The target is the ribosomal silencing factor RsfS from Chloroflexota.

Target sequence: MAKARKAAADADRSALDVARRIVELAEDKKAADIVLLDLGGLTTLADYFVVCSGGSERQLDAIANGIVGGMRDEKIRPFGREGTPASHWVLVDFGIVIVHIFTPPEREFYQLEKHWSEAKTVLRVQ

Starting minibinder sequence: PSIDEEVRALIDEIREEYEEALREGDVKAIRRLVRRLANAILLNPSVEPEELKKEVEEAYERYIQ

The predicted pose of the binder on its target:
Amino acid sequence: MAKARKAAADADRSALDVARRIVELAEDKKAADIVLLDLGGLTTLADYFVVCSGGSERQLDAIANGIVGGMRDEKIRPFGREGTPASHWVLVDFGIVIVHIFTPPEREFYQLEKHWSEAKTVLRVQ
Amino acid sequence: PSIDEEVRALIDEIREEYEEALREGDVKAIRRLVRRLANAILLNPSVEPEELKKEVEEAYERYIQ
């Protein structure tokens, strides 16, 4: 049985390549304030966070579905999904890459980036 | 309530389900809940003690890898 981390990498793609593609898919759905964080050396539970914002519950759903659909077209499926557009936070778990989609107020409430202030910011898209 | 209280409540809820899955030997539920628990810890790693993080990492190795 392939491990969850290995399953995400079985497409001959590095975790960084997966994370960068997810950023592009979020951009395609007009996600705002996209940040890619490198968690390497800080935890064994994930390699990258992709954090972004959507302006409404409908847009959170559209961003999440756009990412899942786009990655599925490339033969990469998530292990799971958490939260809901109605809760203003959606998490999509690709194993070594974890996607967090917030409305701006909920993003300010969670302060995920502050809690991971030691993580390297690989890129930021306004 | 503070974000730390929200994250702790989420972790407590998932942990309760996880412990029940362990008691029942429900491997499928265990695998799902270990991932959920890991993701909840990652929301604010400074809130939870190293003991819980280590426990989750060990469960991750045992049930996910």

None of these binders has been made or assayed, so every structure and every effect on binding is a prediction.

The first variant, p.Leu43Phe in the binder's second helix, is a poorer predicted binder than the start, which stays as the working design. Leu43 rests against target Trp89 and Tyr110. The ring keeps both and also reaches target His100 and Phe102, while binder Glu6 loses target Phe109. The extra bulk may fit this aromatic patch less comfortably, despite touching more of it.

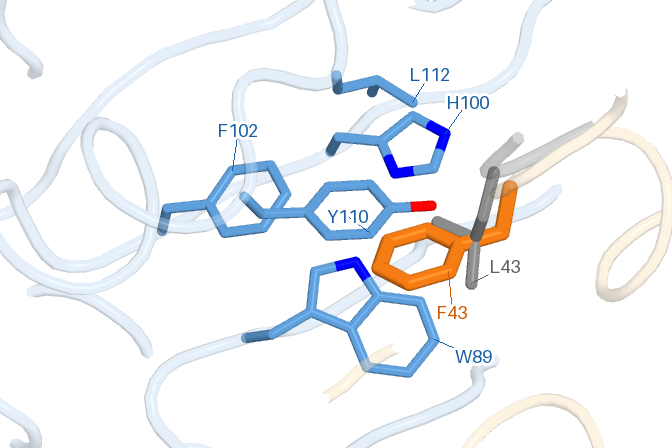
The p.Leu43Phe substitution, with the old side chain in gray, the new one in orange, and target Trp89, His100, Phe102 and Tyr110 in blue. In every panel, a dashed line is a polar contact in that particular model; the description keeps to bonds found in a majority of the models.

At the binder's C-terminus, p.Gln65Trp leaves predicted binding about the same and is not kept. The glutamine has no stable partner, whereas the tryptophan meets target Ala4. Touching so small a side chain from the end of the chain probably buries little surface.

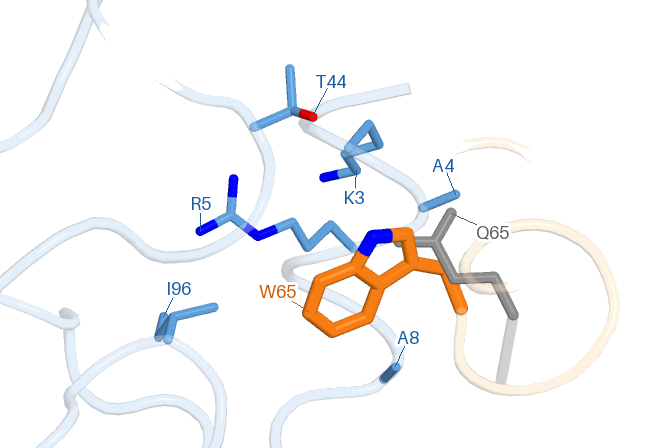
The p.Gln65Trp substitution with target Lys3, Ala4 and Arg5.

In the first helix, p.Ile3Arg scores level with the working design, so isoleucine stays. Both side chains lie against target Phe109 and Tyr110, and arginine adds hydrogen bonds to target Gln111 and His115. Binder Asn39 also gains one to target Glu82. These polar contacts may only repay the cost of displacing water and ordering a flexible side chain.

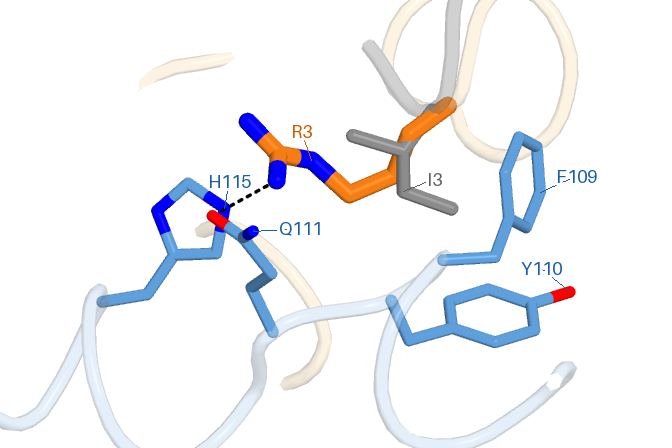
The p.Ile3Arg substitution with target Phe109, Tyr110, Gln111 and His115.

The third-helix substitution p.Glu57Pro is expected to reduce affinity sharply and is dropped. Glu57 hydrogen-bonds to target Thr44 and leans on target Leu45, but the proline variant cannot be placed reliably on the target. Proline lacks both the carboxylate and the backbone amide hydrogen that a helix uses, so a distorted helix is a plausible cause.

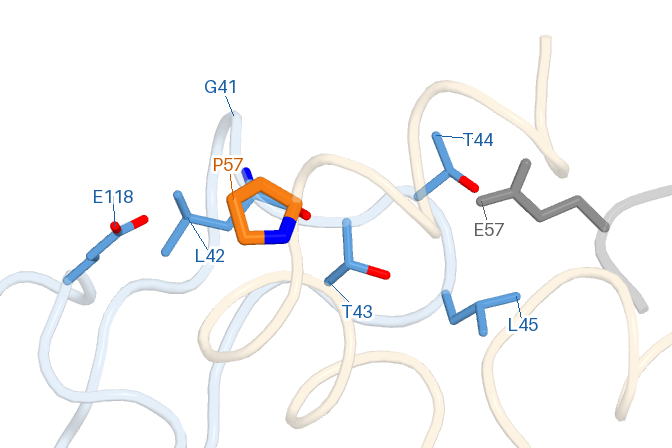
The p.Glu57Pro variant laid onto the earlier design's pose, with target Thr43, Thr44 and Leu45.

With p.Leu43Tyr, the modelled interaction gets much weaker, and leucine is retained. Where leucine sits against target Trp89 and Tyr110, tyrosine yields no trustworthy binding arrangement. Taken with the phenylalanine result, this suggests that a ring fits poorly here and that burying a hydroxyl adds a further penalty.

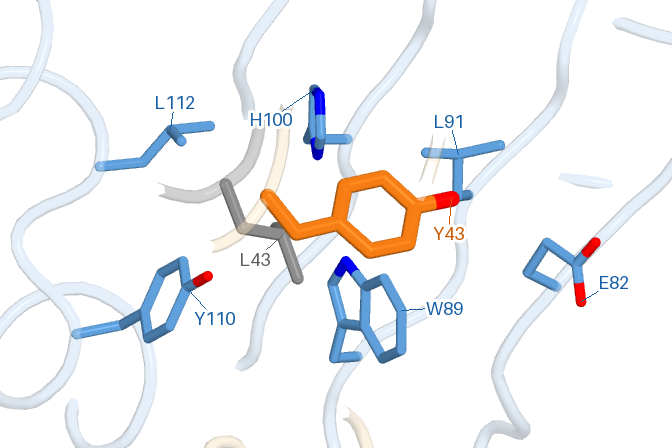
The p.Leu43Tyr substitution with target Trp89, Leu91, His100 and Tyr110.

In the second helix, p.Arg35Trp scores far below the working design and is discarded. Arg35 lies along target Phe79 and forms a salt bridge with target Asp93. The tryptophan complex is too uncertain for its contacts to be read, but a rigid, neutral indole is presumably a poor substitute for a flexible chain with a charged tip.

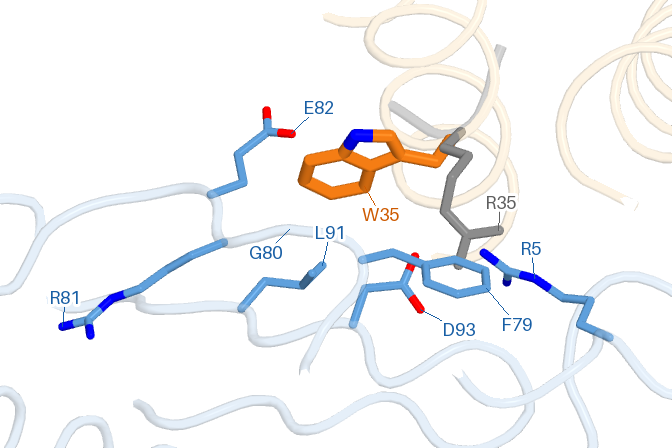
The p.Arg35Trp substitution with target Phe79, Glu82, Leu91 and Asp93.

Further along that helix, p.Leu42Phe gives a poorer predicted binder and is set aside. Leu42 nestles among target Thr43, Leu45, Phe49 and Trp116, with a backbone hydrogen bond to Trp116. Phenylalanine touches only Leu45 and Trp116 and loses that bond. The binder shifts: its Ile3 gains target Trp89, Phe102 and Glu106, while its Glu6, Ala38 and Pro45 lose their partners. The ring appears not to fit the hollow that leucine fills.

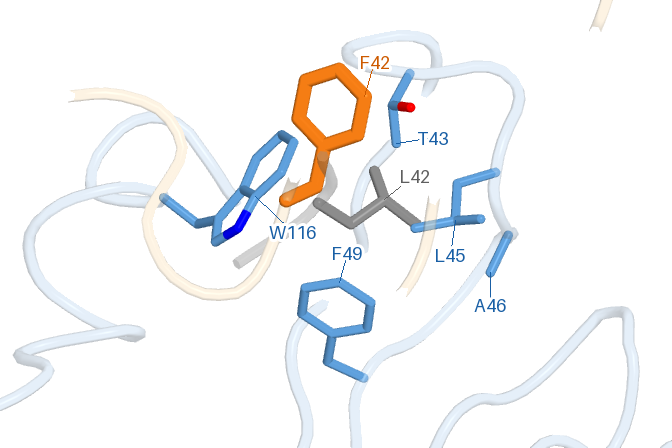
The p.Leu42Phe substitution with target Thr43, Leu45, Phe49 and Trp116.

At the binder's N-terminus, p.Pro1Tyr makes no appreciable difference to predicted affinity and is not adopted. Either residue merely grazes target Phe109. Binder Glu6 loses its contact with that ring, which suggests that this contact alone matters little.

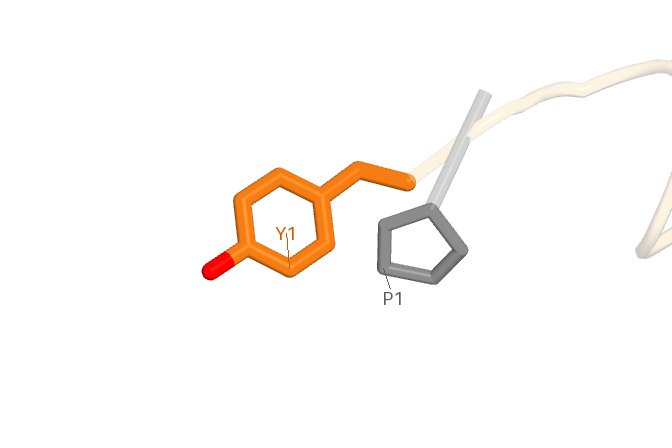
The p.Pro1Tyr substitution, with no target residue near enough to draw.

The variant p.Ile3Ala is a better predicted binder and becomes the working design. Alanine still touches target Phe109 and Tyr110, as isoleucine does. In addition, binder Val7 now reaches target Tyr110, and binder Arg35 meets target Gly95. The likely reading is that a small side chain lets the first helix settle against the aromatic pair, perhaps helped by alanine's preference for helices.

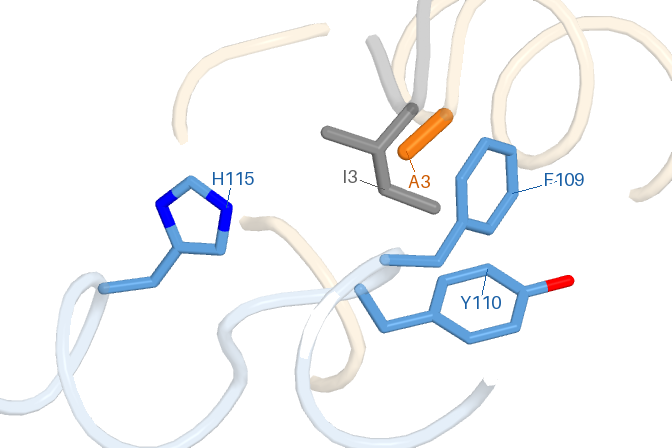
The p.Ile3Ala substitution with target Phe109, Tyr110 and His115.

On this new background, p.Leu42Tyr is expected to reduce affinity and is not kept. Tyrosine holds on to target Leu45 and Trp116, backbone hydrogen bond included, but gives up target Thr43 and Phe49. Binder Ala38 and Glu57 both come away from target Leu45. Since the hydrogen bond survives, poorer nonpolar fit is the likelier explanation.

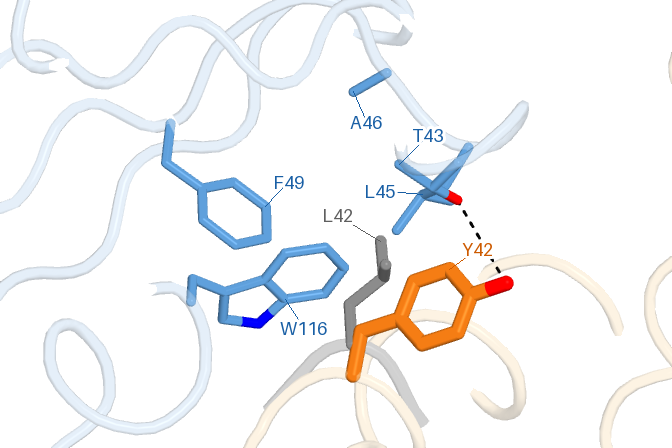
The p.Leu42Tyr substitution with target Thr43, Leu45, Phe49 and Trp116.

The modelled interaction is essentially unchanged by p.Arg36Asn in the second helix, and arginine stays. Arg36 forms a salt bridge with target Glu82, which the shorter, neutral asparagine hardly reaches. Binder Glu57 picks up a hydrogen bond to target Thr44, while binder Arg35 and Leu43 lose target Gly95 and Tyr110, respectively. Either the salt bridge is worth little or these changes offset one another.

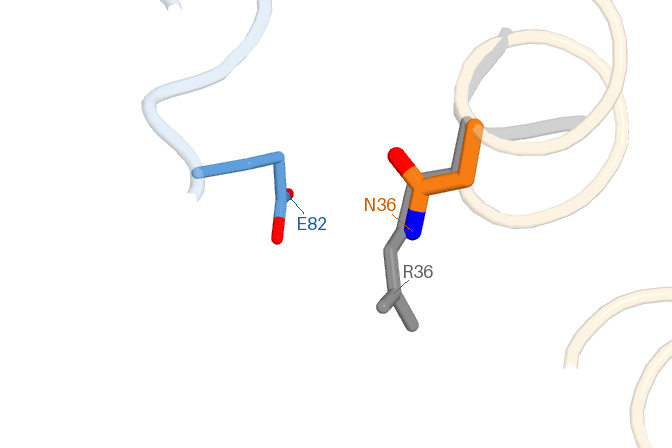
The p.Arg36Asn substitution with target Glu82.

One helical turn earlier, p.Arg32Lys scores above the working design and is carried forward with Ala3. Neither arginine nor lysine makes a lasting contact with the target, and the charge is conserved. Elsewhere, binder Arg35 loses its contact with target Gly95, including a hydrogen bond to that backbone, and binder Leu43 leaves target Tyr110. The contacts do not explain the gain.

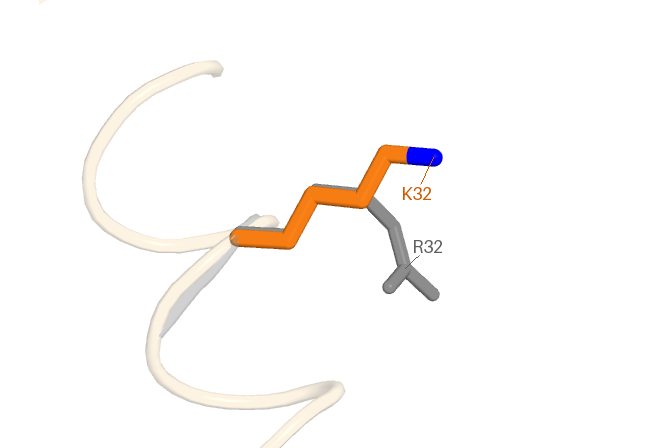
The p.Arg32Lys substitution, with no target residue close enough to show.

Back in the first helix, p.Glu6Trp weakens the modelled interaction and is dropped. Glu6 lies against target Phe109, whereas tryptophan turns to target Trp89 and Tyr110. Binder Ala3 and Val7 then lose Tyr110, and binder Leu10 loses its contact with Trp89. Although binder Arg36 and Leu43 gain contact with target Glu82 and Tyr110, the indole seems to displace its own helix from a surface already well covered.

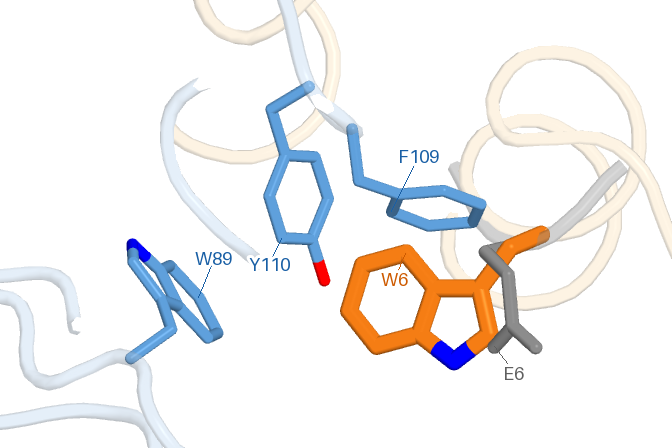
The p.Glu6Trp substitution with target Trp89, Phe109 and Tyr110.

The variant p.Ala3Phe is a much poorer predicted binder, so alanine remains. The ring keeps target Phe109 and Tyr110 and adds target His115, and binder Leu43 regains Tyr110. However, binder Val7 and Leu10 separate from target Tyr110 and Trp89. A rigid ring probably props the helix away from the target, consistent with alanine also faring better here than isoleucine or arginine.

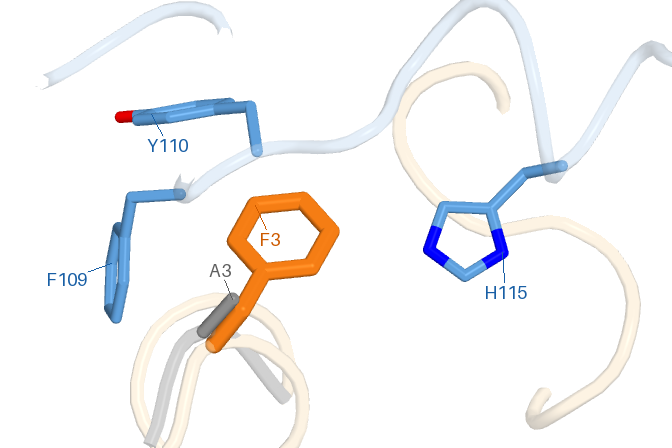
The p.Ala3Phe substitution with target Phe109, Tyr110 and His115.

With p.Glu6Tyr, a large drop in affinity is expected, and the working design stands. The side chain leaves target Phe109 for target Gly83, Ser87 and Trp89, and the whole binder moves. Its Arg35 and Arg36 gain contacts with target Gly95 and Glu82, but its Ala3, Val7 and Leu42 lose target Phe109, Tyr110 and Thr43, respectively. As with tryptophan, the ring apparently finds a site at its neighbours' expense.

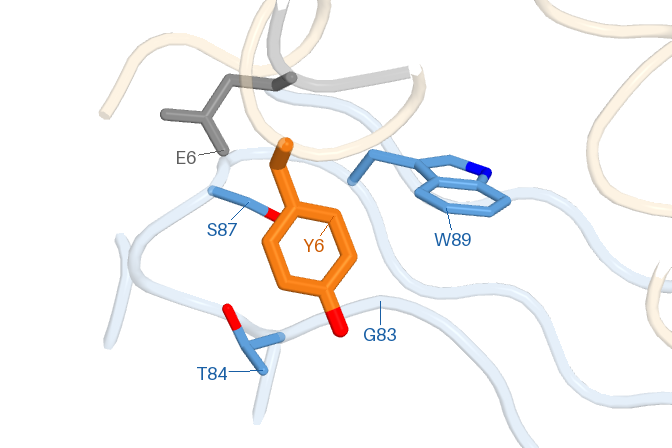
The p.Glu6Tyr substitution, with the old binder laid onto the new pose beside target Gly83, Thr84, Ser87 and Trp89.

The substitution p.Leu42Arg scores below the working design and is not retained. Arginine's long aliphatic stem partly imitates leucine, keeping target Leu45, Phe49 and Trp116, and the backbone hydrogen bond persists. Yet target Thr43 is lost and binder Ala38 parts from target Leu45, just as with both aromatic replacements. Placing a charge in this largely nonpolar site may also be costly.

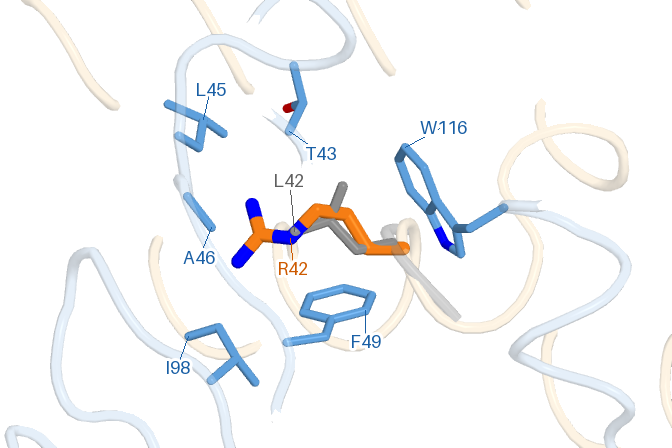
The p.Leu42Arg substitution with target Thr43, Leu45, Phe49 and Trp116.

In the loop between the second and third helices, p.Glu48Ala is expected to enhance affinity, and it joins Ala3 and Lys32 in the working design. Neither side chain has a consistent target partner, and the change elsewhere is the loss of the salt bridge from binder Arg35 to target Asp93. An effect on loop shape or overall charge is possible, but the contacts offer no explanation.

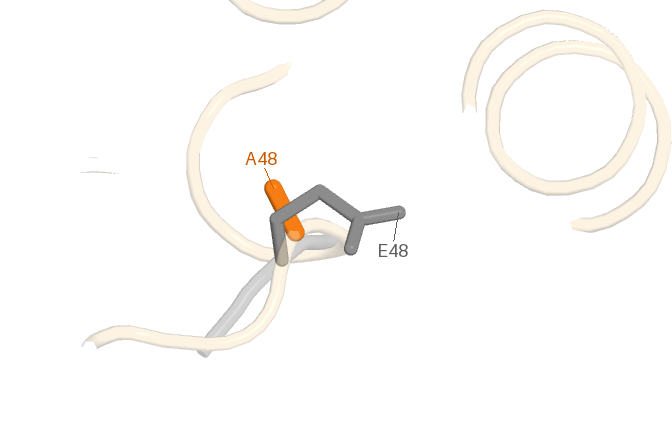
The p.Glu48Ala substitution, with no target residue within drawing range.

In the same loop, p.Asn44Leu makes a poorer predicted binder, so asparagine stays. Asn44 both touches and hydrogen-bonds to target His115. Leucine preserves the touch but cannot form the bond, and renewed contact between binder Leu43 and target Tyr110 does not compensate. The histidine seems to prefer a polar partner at this position.

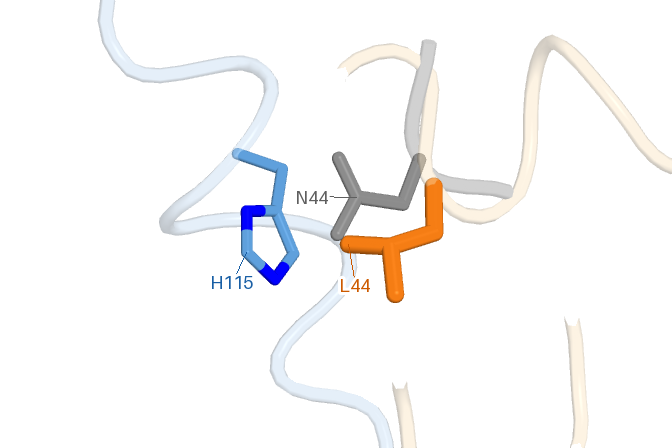
The p.Asn44Leu substitution with target His115.

Early in the second helix, p.Lys28Asp scores about the same as the working design and is not taken up. Neither residue engages the target steadily, which may be why even a charge reversal is tolerated.

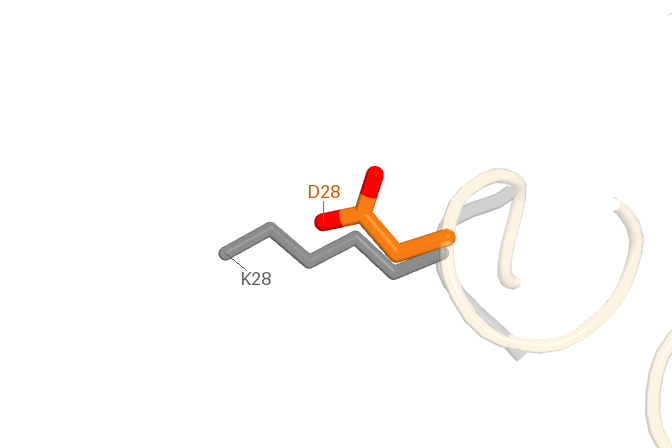
The p.Lys28Asp substitution, with no target residue near enough to appear.

The best design of the series is p.Ile3Ala + p.Arg32Lys + p.Glu48Ala, a far better predicted binder than the start, with a confidently modelled interface.

Final sequence: PSADEEVRALIDEIREEYEEALREGDVKAIRKLVRRLANAILLNPSVAPEELKKEVEEAYERYIQ

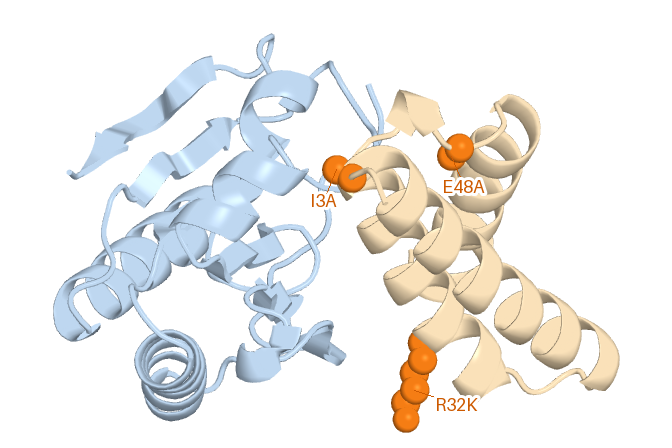
The whole final complex, with the target in pale blue, the binder in pale orange and the side chains that differ from the start as orange spheres.

The predictions favor a binder that covers the nonpolar and aromatic surface of RsfS with compact aliphatic side chains. At the center, binder Leu42 fills the site formed by target Thr43, Leu45, Phe49 and Trp116, and binder Leu43 meets target Trp89; each scores above every replacement tried. On the first helix, alanine is preferred at position 3, against target Phe109, with binder Val7 and Leu10 lying on target Tyr110 and Trp89. Binder Ala38 and Tyr60 cover target Leu45, and binder Pro45 rests on target Trp116, although no variant tests these positions.

Among the polar contacts, the models favor keeping binder Asn44 as a hydrogen-bond partner for target His115. The bonds from binder Asn39 to target Asp93 and from binder Tyr60 to target Arg5 are present but untested. Arginine is much preferred to tryptophan at binder position 35, beside target Phe79, even though it ends up near the like charge of target Arg5. Its salt bridge appears dispensable, as does that of binder Arg36. Away from the contact surface, binder Lys32 and Ala48 are favored for reasons the structures leave open.

The predictions argue against proline at binder position 57 and against the aromatic substitutions tried at positions 3, 6, 35, 42 and 43. A larger side chain often reaches new target residues, but it is expected to bind less well when its neighbours lose their hold in exchange.